The target is a type II toxin-antitoxin system RelE/ParE family toxin from Pseudonocardiales; its sequence, possibly one domain of the full protein, is MTYKIEVDPEARDQIRGLPPALLNALGEVMSMLELTPWHGAPFVAANPDGSVRQIVFGHGGTTVVVYMILEHQLRVDVLKVMWVG
The binder is a nanobody, numbered sequentially along the chain as shown, and its starting sequence is QVQLQESGGGLVQAGGSLRLSCAASGNINPHNTMGWYRQAPGKEREFVASISYVGTTNYADSVKGRFTISRDNAKNTVYLQMNSLKPEDTAVYYCAVSIVFASLESGDVDYWGQGTQVTVSS

A model of the two together, with the target as the first chain:
Amino acid sequence: MTYKIEVDPEARDQIRGLPPALLNALGEVMSMLELTPWHGAPFVAANPDGSVRQIVFGHGGTTVVVYMILEHQLRVDVLKVMWVG
Amino acid sequence: QVQLQESGGGLVQAGGSLRLSCAASGNINPHNTMGWYRQAPGKEREFVASISYVGTTNYADSVKGRFTISRDNAKNTVYLQMNSLKPEDTAVYYCAVSIVFASLESGDVDYWGQGTQVTVSS
């Protein structure tokens, strides 16, 4: 069972702007989102079962992907890919 | 510098089968989505099928049950097995790749192949 990945236009622009090393790291994250998207942390800590999740990636943990799980559709919508300063 | 090399097109009678291949080479992130579009004369290029690195597939309604997409990640190669071909499947078939990890059906394609002609005679 795998999830279909959709990527919002803002996130597409952000992904295209990543340097090669971060793009490779994001590729590993995207593979995980297709298989086990619930392993990401909740975006809102007070809502630990929420469908909006986040994963920190990249060397030094500087980059975050924020996504939403649409479980009934077996779909993950990637909302943002951003630097965490 | 990504290069896409299609092969396997040709002429076939209705009801026949063809298998298309597309090998990607160059500096490309291996965690990509690969797939196929096609364009018949006088028509817009349309989505056919896609497959993610982990094997998630998507098909246009017009080809479901007849076409099967697969990939060999070690060779960075995508295949399209086309069975039960119909004259309306006649088109140039284009290999397509997305590096933004989205389903190719959205039309957001980063790299295109040169195309391979598939002709299905009555």
Every effect on binding described here comes from a computed interface score, and the structures are modelled too; nothing has been measured.

The first candidate carries S106E + D108S, both in CDR3 of the binder. In the starting design, S106 makes only marginal contact with target R12, while D108 packs against R12 and forms salt bridges with R12 and R16, on a target helix. If S106E + D108S were made, binding of this binder to the target would probably be untouched, so the starting design remains the incumbent. In the model, S108 keeps a hydrogen bond to R12 but no salt bridge, and E106 finds no lasting partner. The pose shifts: N29 now bonds to the backbone of target N24 instead of L23, and H31 gains a hydrogen bond to S31. These gains may offset the lost charge pairing.

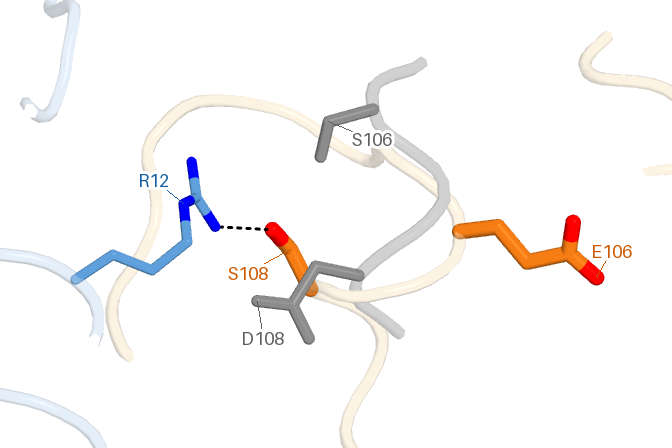
Close-up of S106E + D108S, with the old binder laid onto the new pose: old side chains gray, new ones orange, and target residue R12 blue. Here and below, any dashes link polar atoms that lie close in one sampled model; some don't hold up in repeat predictions, and the text doesn't count them.

The next candidate is S103F. S103, also in CDR3, packs against target K4 and pairs backbone to backbone with I5 on a target strand. Relative to the incumbent, S103F is predicted to make the binder an equivalent binder of the target, and the starting design stays in place. F103 has no lasting target contact in the shifted pose, where N29 exchanges its L23 contacts for ones with N24 and E28. The new ring seems to find no greasy surface to cover here, and the CDR1 contacts may make up for what S103 gave.

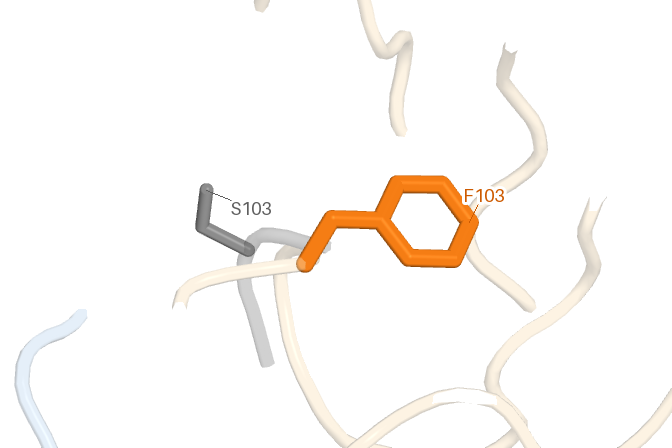
Close-up of S103F, with the old binder laid onto the new pose; no target residue lies close enough to be drawn.

Now to CDR2, with V54N. V54 packs against S31 and E34 on a target helix. Regarding the target, the V54N variant is predicted to be a worse binder than the incumbent, which is kept. The model gives no trustworthy placement for N54, so its contacts can't be read. A likely reason is polarity: asparagine is about valine's size but gives up its hydrophobic surface.

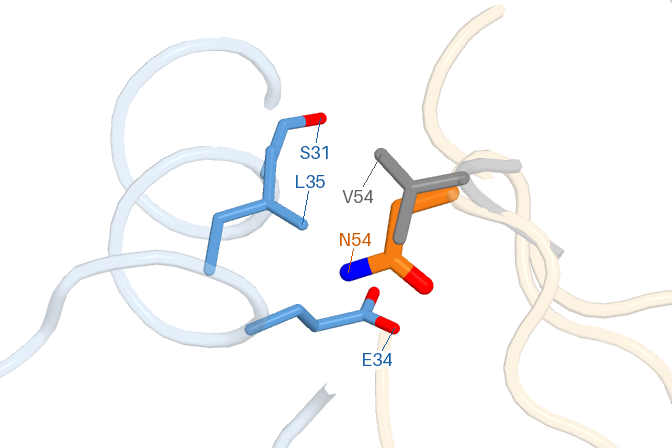
Close-up of V54N, laid onto the earlier design's pose, with target residues S31, E34 and L35.

Position 103 returns with S103R, which replaces the same small serine, and its contacts with K4 and I5, with a long, positively charged side chain. If S103R were made, binding would probably be untouched, and the incumbent does not change. R103 packs against target E6 and forms a salt bridge with it, as opposite charges allow. In exchange, the backbone pairing with I5 disappears, as do the E105 salt bridge with K4 and the A102 packing on V7. The likely reading is a trade, with one attraction gained and others given up.

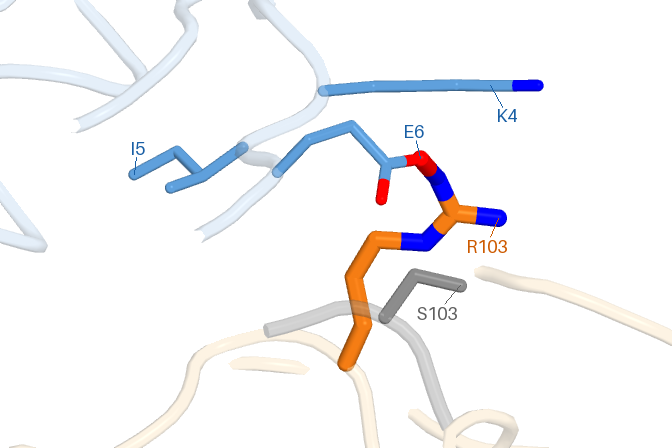
Close-up of S103R, with target residues K4, I5 and E6.

F101I comes next. F101, in CDR3, lies against a largely hydrophobic patch on the target's helices, made of I15, L23, L26, G27 and M30. Relative to the incumbent, F101I is expected to make the binder an equivalent binder of the target; the starting design stays. I101 keeps only M30, which fits a smaller side chain with no aromatic ring. N29 also loses its contacts with L23, while H31 gains a hydrogen bond to S31. The contacts lost look more numerous than those gained, so they don't really explain the even result.

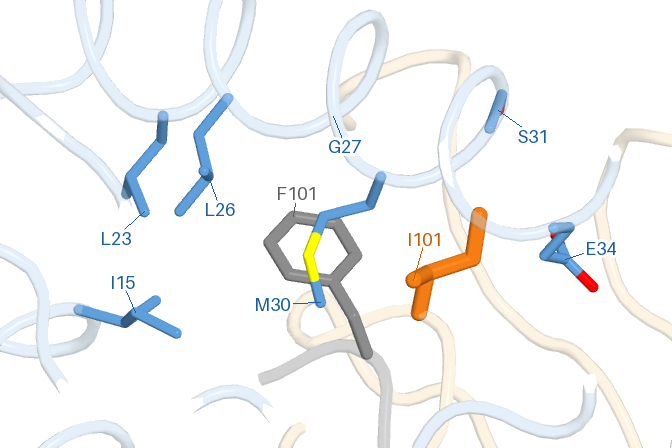
Close-up of F101I, with target residues I15, L23, L26, G27, M30, S31 and E34.

The next mutation, D110E, is at the far end of CDR3, where D110 forms a salt bridge with target R16. Regarding the target, the D110E variant is predicted to be as good a binder as the incumbent, which is retained. E110 has the same charge but is longer, and it holds no lasting contact in a shifted pose. N29 moves from L23 to N24 and E28, which may compensate. The R16 salt bridge does not appear essential at this position.

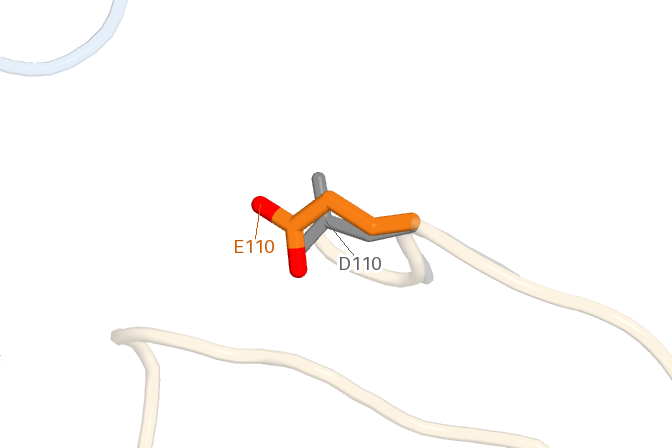
Close-up of D110E, with the old binder laid onto the new pose; no target residue lies close enough to be drawn.

V54K + D110E pairs that same glutamate with a lysine in CDR2. The residues replaced are V54, packed against S31 and E34, and D110, bonded to R16. If V54K + D110E were made, binding would probably be badly compromised, and the incumbent holds. Neither new side chain can be placed with confidence. Since D110E alone is predicted to be neutral, the lysine is the likelier source of the loss: it puts a charge where valine offered hydrophobic surface, and the nearby acidic E34 does not appear to rescue it.

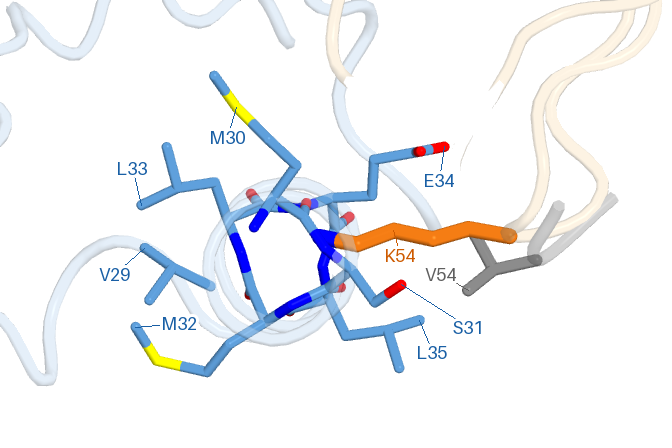
Close-up of V54K, laid onto the earlier design's pose, with target residues V29, M30, S31, M32, L33, E34 and L35.

The next candidate is T56S + A102M. T56, in CDR2, hydrogen-bonds to target T2 and E34 and packs on T2; A102, in CDR3, packs on V7. Relative to the incumbent, T56S + A102M is predicted to make the binder an equivalent binder of the target, so nothing is carried forward. S56 keeps both hydrogen bonds but loses the packing, as expected when a methyl group is removed. M102 has no lasting contact, and S103 loses its backbone pairing with I5. V54 gains packing on L35, which may help balance the account, but the separate effects of the two mutations can't be told apart.

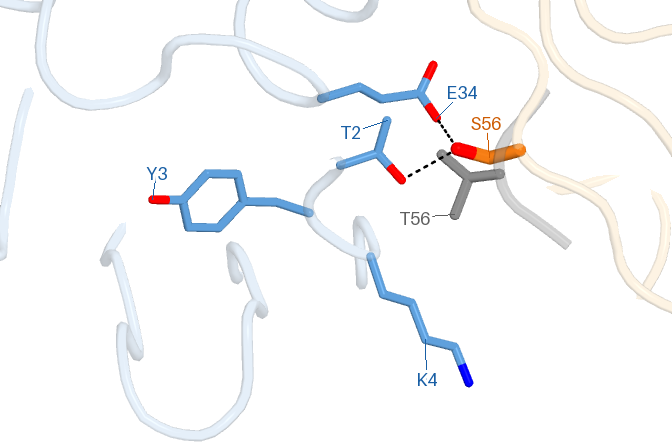
Close-up of T56S in the T56S + A102M candidate, with target residues T2, Y3, K4 and E34.

D110T tests the R16 salt bridge again, this time by removing the charge altogether. Regarding the target, the D110T variant is expected to be as good a binder as the incumbent, which stays. T110 makes no lasting contact. The pose shifts, N29 turns from L23 to N24, and H31 gains a hydrogen bond to S31. As with D110E, contacts made by CDR1 may cover the loss.

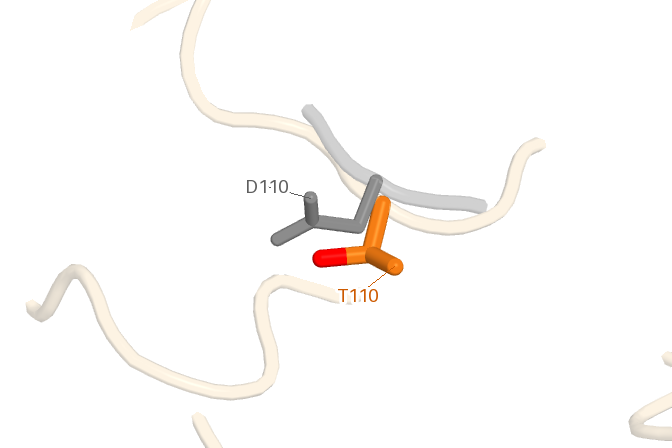
Close-up of D110T, with the old binder laid onto the new pose; no target residue lies close enough to be drawn.

V54H + A102W places an aromatic side chain at each of two positions: V54, which packs against S31 and E34, and A102, which packs on V7. If V54H + A102W were made, binding would probably be badly compromised; the incumbent is kept. No reliable pose emerges for either residue. Histidine is more polar than valine, and tryptophan is far bulkier than alanine, so either could be at fault, and this candidate can't say which.

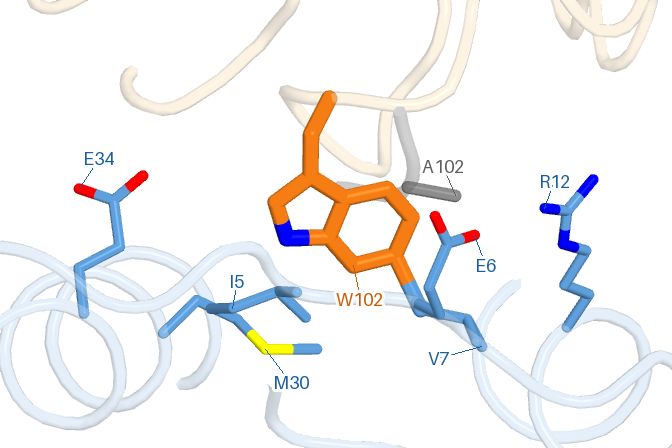
Close-up of A102W in the V54H + A102W candidate, with target residues I5, E6, V7, R12, M30 and E34.

N58G + D108E joins a CDR2 mutation to a CDR3 one. N58 only grazes target K4, while D108 packs against R12 and forms salt bridges with R12 and R16. Relative to the incumbent, N58G + D108E is predicted to make the binder a better binder of the target, and it becomes the new incumbent. G58 still only grazes K4, and E108 reproduces the aspartate's contacts, as its equal charge permits. Elsewhere, N29 packs on N24 rather than L23, and H31 gains a hydrogen bond to S31. Credit can't yet be divided between the two mutations.

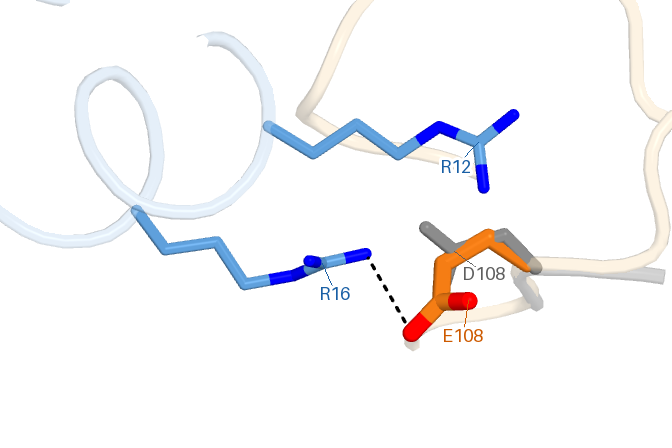
Close-up of D108E in the N58G + D108E candidate, with target residues R12 and R16.

On this new background comes F101L + S106R. F101 still covers I15, L23, L26, G27 and M30, and S106 makes slight contact with E6 and R12. Regarding the target, the F101L + S106R variant is predicted to be a worse binder than the incumbent, which stays. L101 retains only M30, much as isoleucine did. R106 gains a salt bridge with E6, but A102 loses V7, and S103 loses both K4 and I5. The new charge pair apparently does not pay for these losses, though the mutations' shares remain unknown.

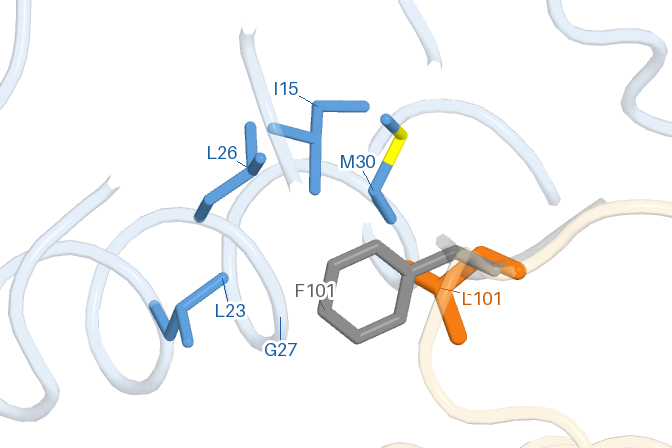
Close-up of F101L in the F101L + S106R candidate, with target residues I15, L23, L26, G27 and M30.

T56S now appears alone. In the incumbent, T56 hydrogen-bonds to T2 and E34 and packs on K4. If T56S were made, binding would probably be compromised, and the incumbent is unchanged. S56 keeps T2 but loses the hydrogen bond to E34 and the packing on K4; N29 also stops packing on N24. The smaller serine, lacking threonine's methyl group, probably fills this spot less well.

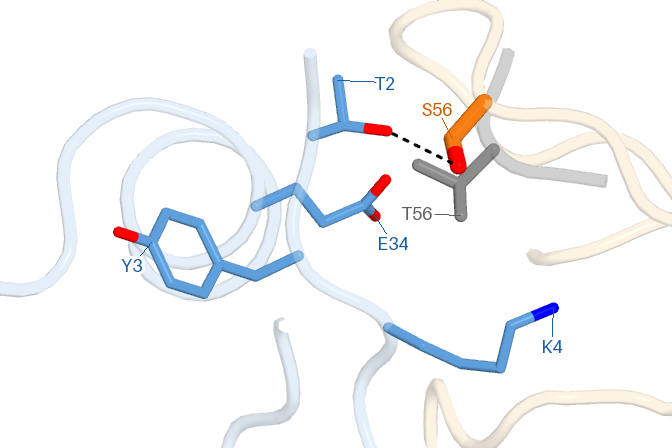
Close-up of T56S, with target residues T2, Y3, K4 and E34.

T56S + E108D keeps that serine and returns position 108 to aspartate. The residues replaced are T56, with its contacts to T2, E34 and K4, and E108, which packs on R12 and bridges to R12 and R16. Relative to the incumbent, T56S + E108D is predicted to make the binder a poorer binder of the target, so it is set aside. D108 repeats the glutamate's contacts, while S56 keeps only its hydrogen bond to T2. The weakened contacts at position 56 are the likelier cause, since T56S alone is also predicted to do harm.

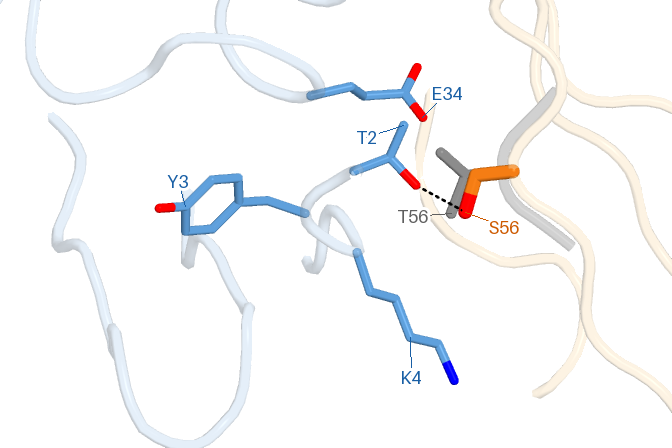
Close-up of T56S in the T56S + E108D candidate, with target residues T2, Y3, K4 and E34.

E108D is then made by itself, leaving T56 alone. E108 packs on R12 and forms salt bridges with R12 and R16. Regarding the target, the E108D variant is predicted to be a better binder than the incumbent, and it takes over that role. D108 shows the same contacts as E108, so they don't explain the gain. The comparison is still instructive: with aspartate restored, only N58G separates this design from the starting one, which suggests that the glycine, not the glutamate, brought the earlier improvement.

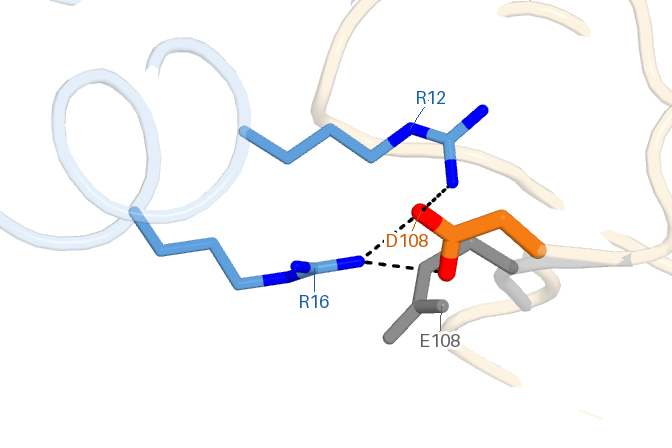
Close-up of E108D, with target residues R12 and R16.

H31R turns to CDR1. H31 packs on G27 and E28 of the target and hydrogen-bonds to S31 and to the backbone of G27. If H31R were made, binding would probably be improved, and the candidate becomes the incumbent. R31 keeps the packing and the S31 bond but gives up the one to G27. Arginine's positive charge close to the acidic E28 may help, although the model shows no salt bridge between them.

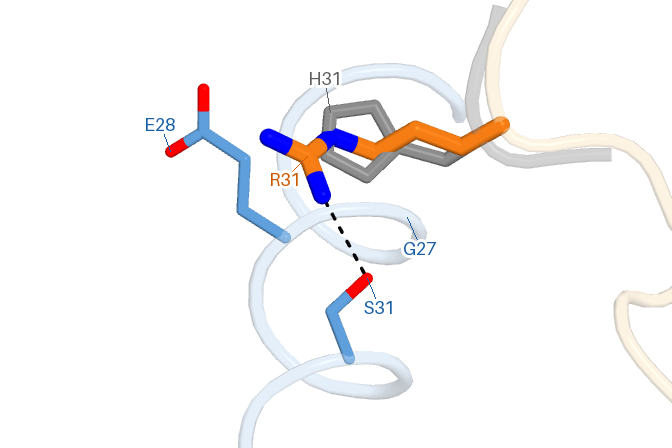
Close-up of H31R, with target residues G27, E28 and S31.

T33P + I99V changes two residues with little direct role: T33, in CDR1, has no lasting target contact, and I99, in CDR3, only brushes I15 and L23. Relative to the incumbent, T33P + I99V is predicted to make the binder a better binder of the target, and it is carried forward. P33 still touches nothing, and V99 only brushes I15 and R16. Binder E105 no longer sits close to the like-charged E6, which may ease some repulsion. That is a modest clue, and the two mutations can't be separated.

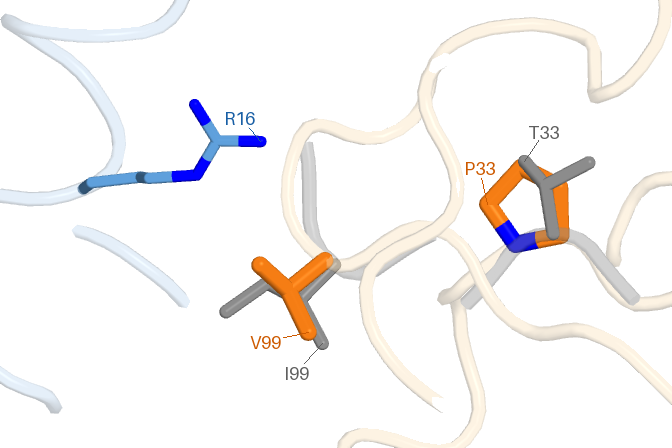
Close-up of T33P + I99V, with target residue R16.

This last candidate is the overall best, predicted to bind far better than the starting design, from which it differs by H31R, T33P, N58G and I99V: QVQLQESGGGLVQAGGSLRLSCAASGNINPRNPMGWYRQAPGKEREFVASISYVGTTGYADSVKGRFTISRDNAKNTVYLQMNSLKPEDTAVYYCAVSVVFASLESGDVDYWGQGTQVTVSS

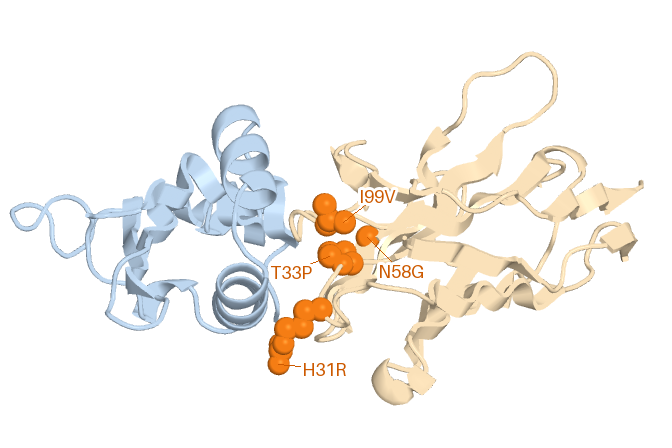
The whole final complex, with the target pale blue, the binder pale orange, and the side chains that differ from the start shown as orange spheres.

What, then, does this target want from a binder? The predictions favor a compact hydrophobic residue at position 54, against S31, E34 and L35. Asparagine is predicted to hurt there, and the candidates with lysine or histidine fare far worse, though each carries a second mutation. Position 56 favors threonine, which can both hydrogen-bond to T2 and E34 and pack; serine looks costly on the improved background, though it passed unnoticed beside A102M on the original one.

Across from R12 and R16, position 108 favors an acid, with aspartate ahead of glutamate on the N58G background. Serine was tolerated there alongside S106E, so the charge may not be indispensable. At position 31, arginine is favored near E28 and S31. Glycine at 58 appears helpful, for reasons the contacts don't reveal, and T33P + I99V helps as a pair.

Position 101 faces a greasy patch that suits phenylalanine, yet isoleucine is predicted to do equally well, and leucine was tried only beside S106R. Positions 103 and 110 look forgiving: losing their contacts made no predicted difference. At 102, small alanine is the cautious choice, because tryptophan was tried only in a failing pair. Above all, the predictions advise against putting polar or charged groups at position 54, and against assuming that a new salt bridge, such as those to E6, will repay the contacts it displaces.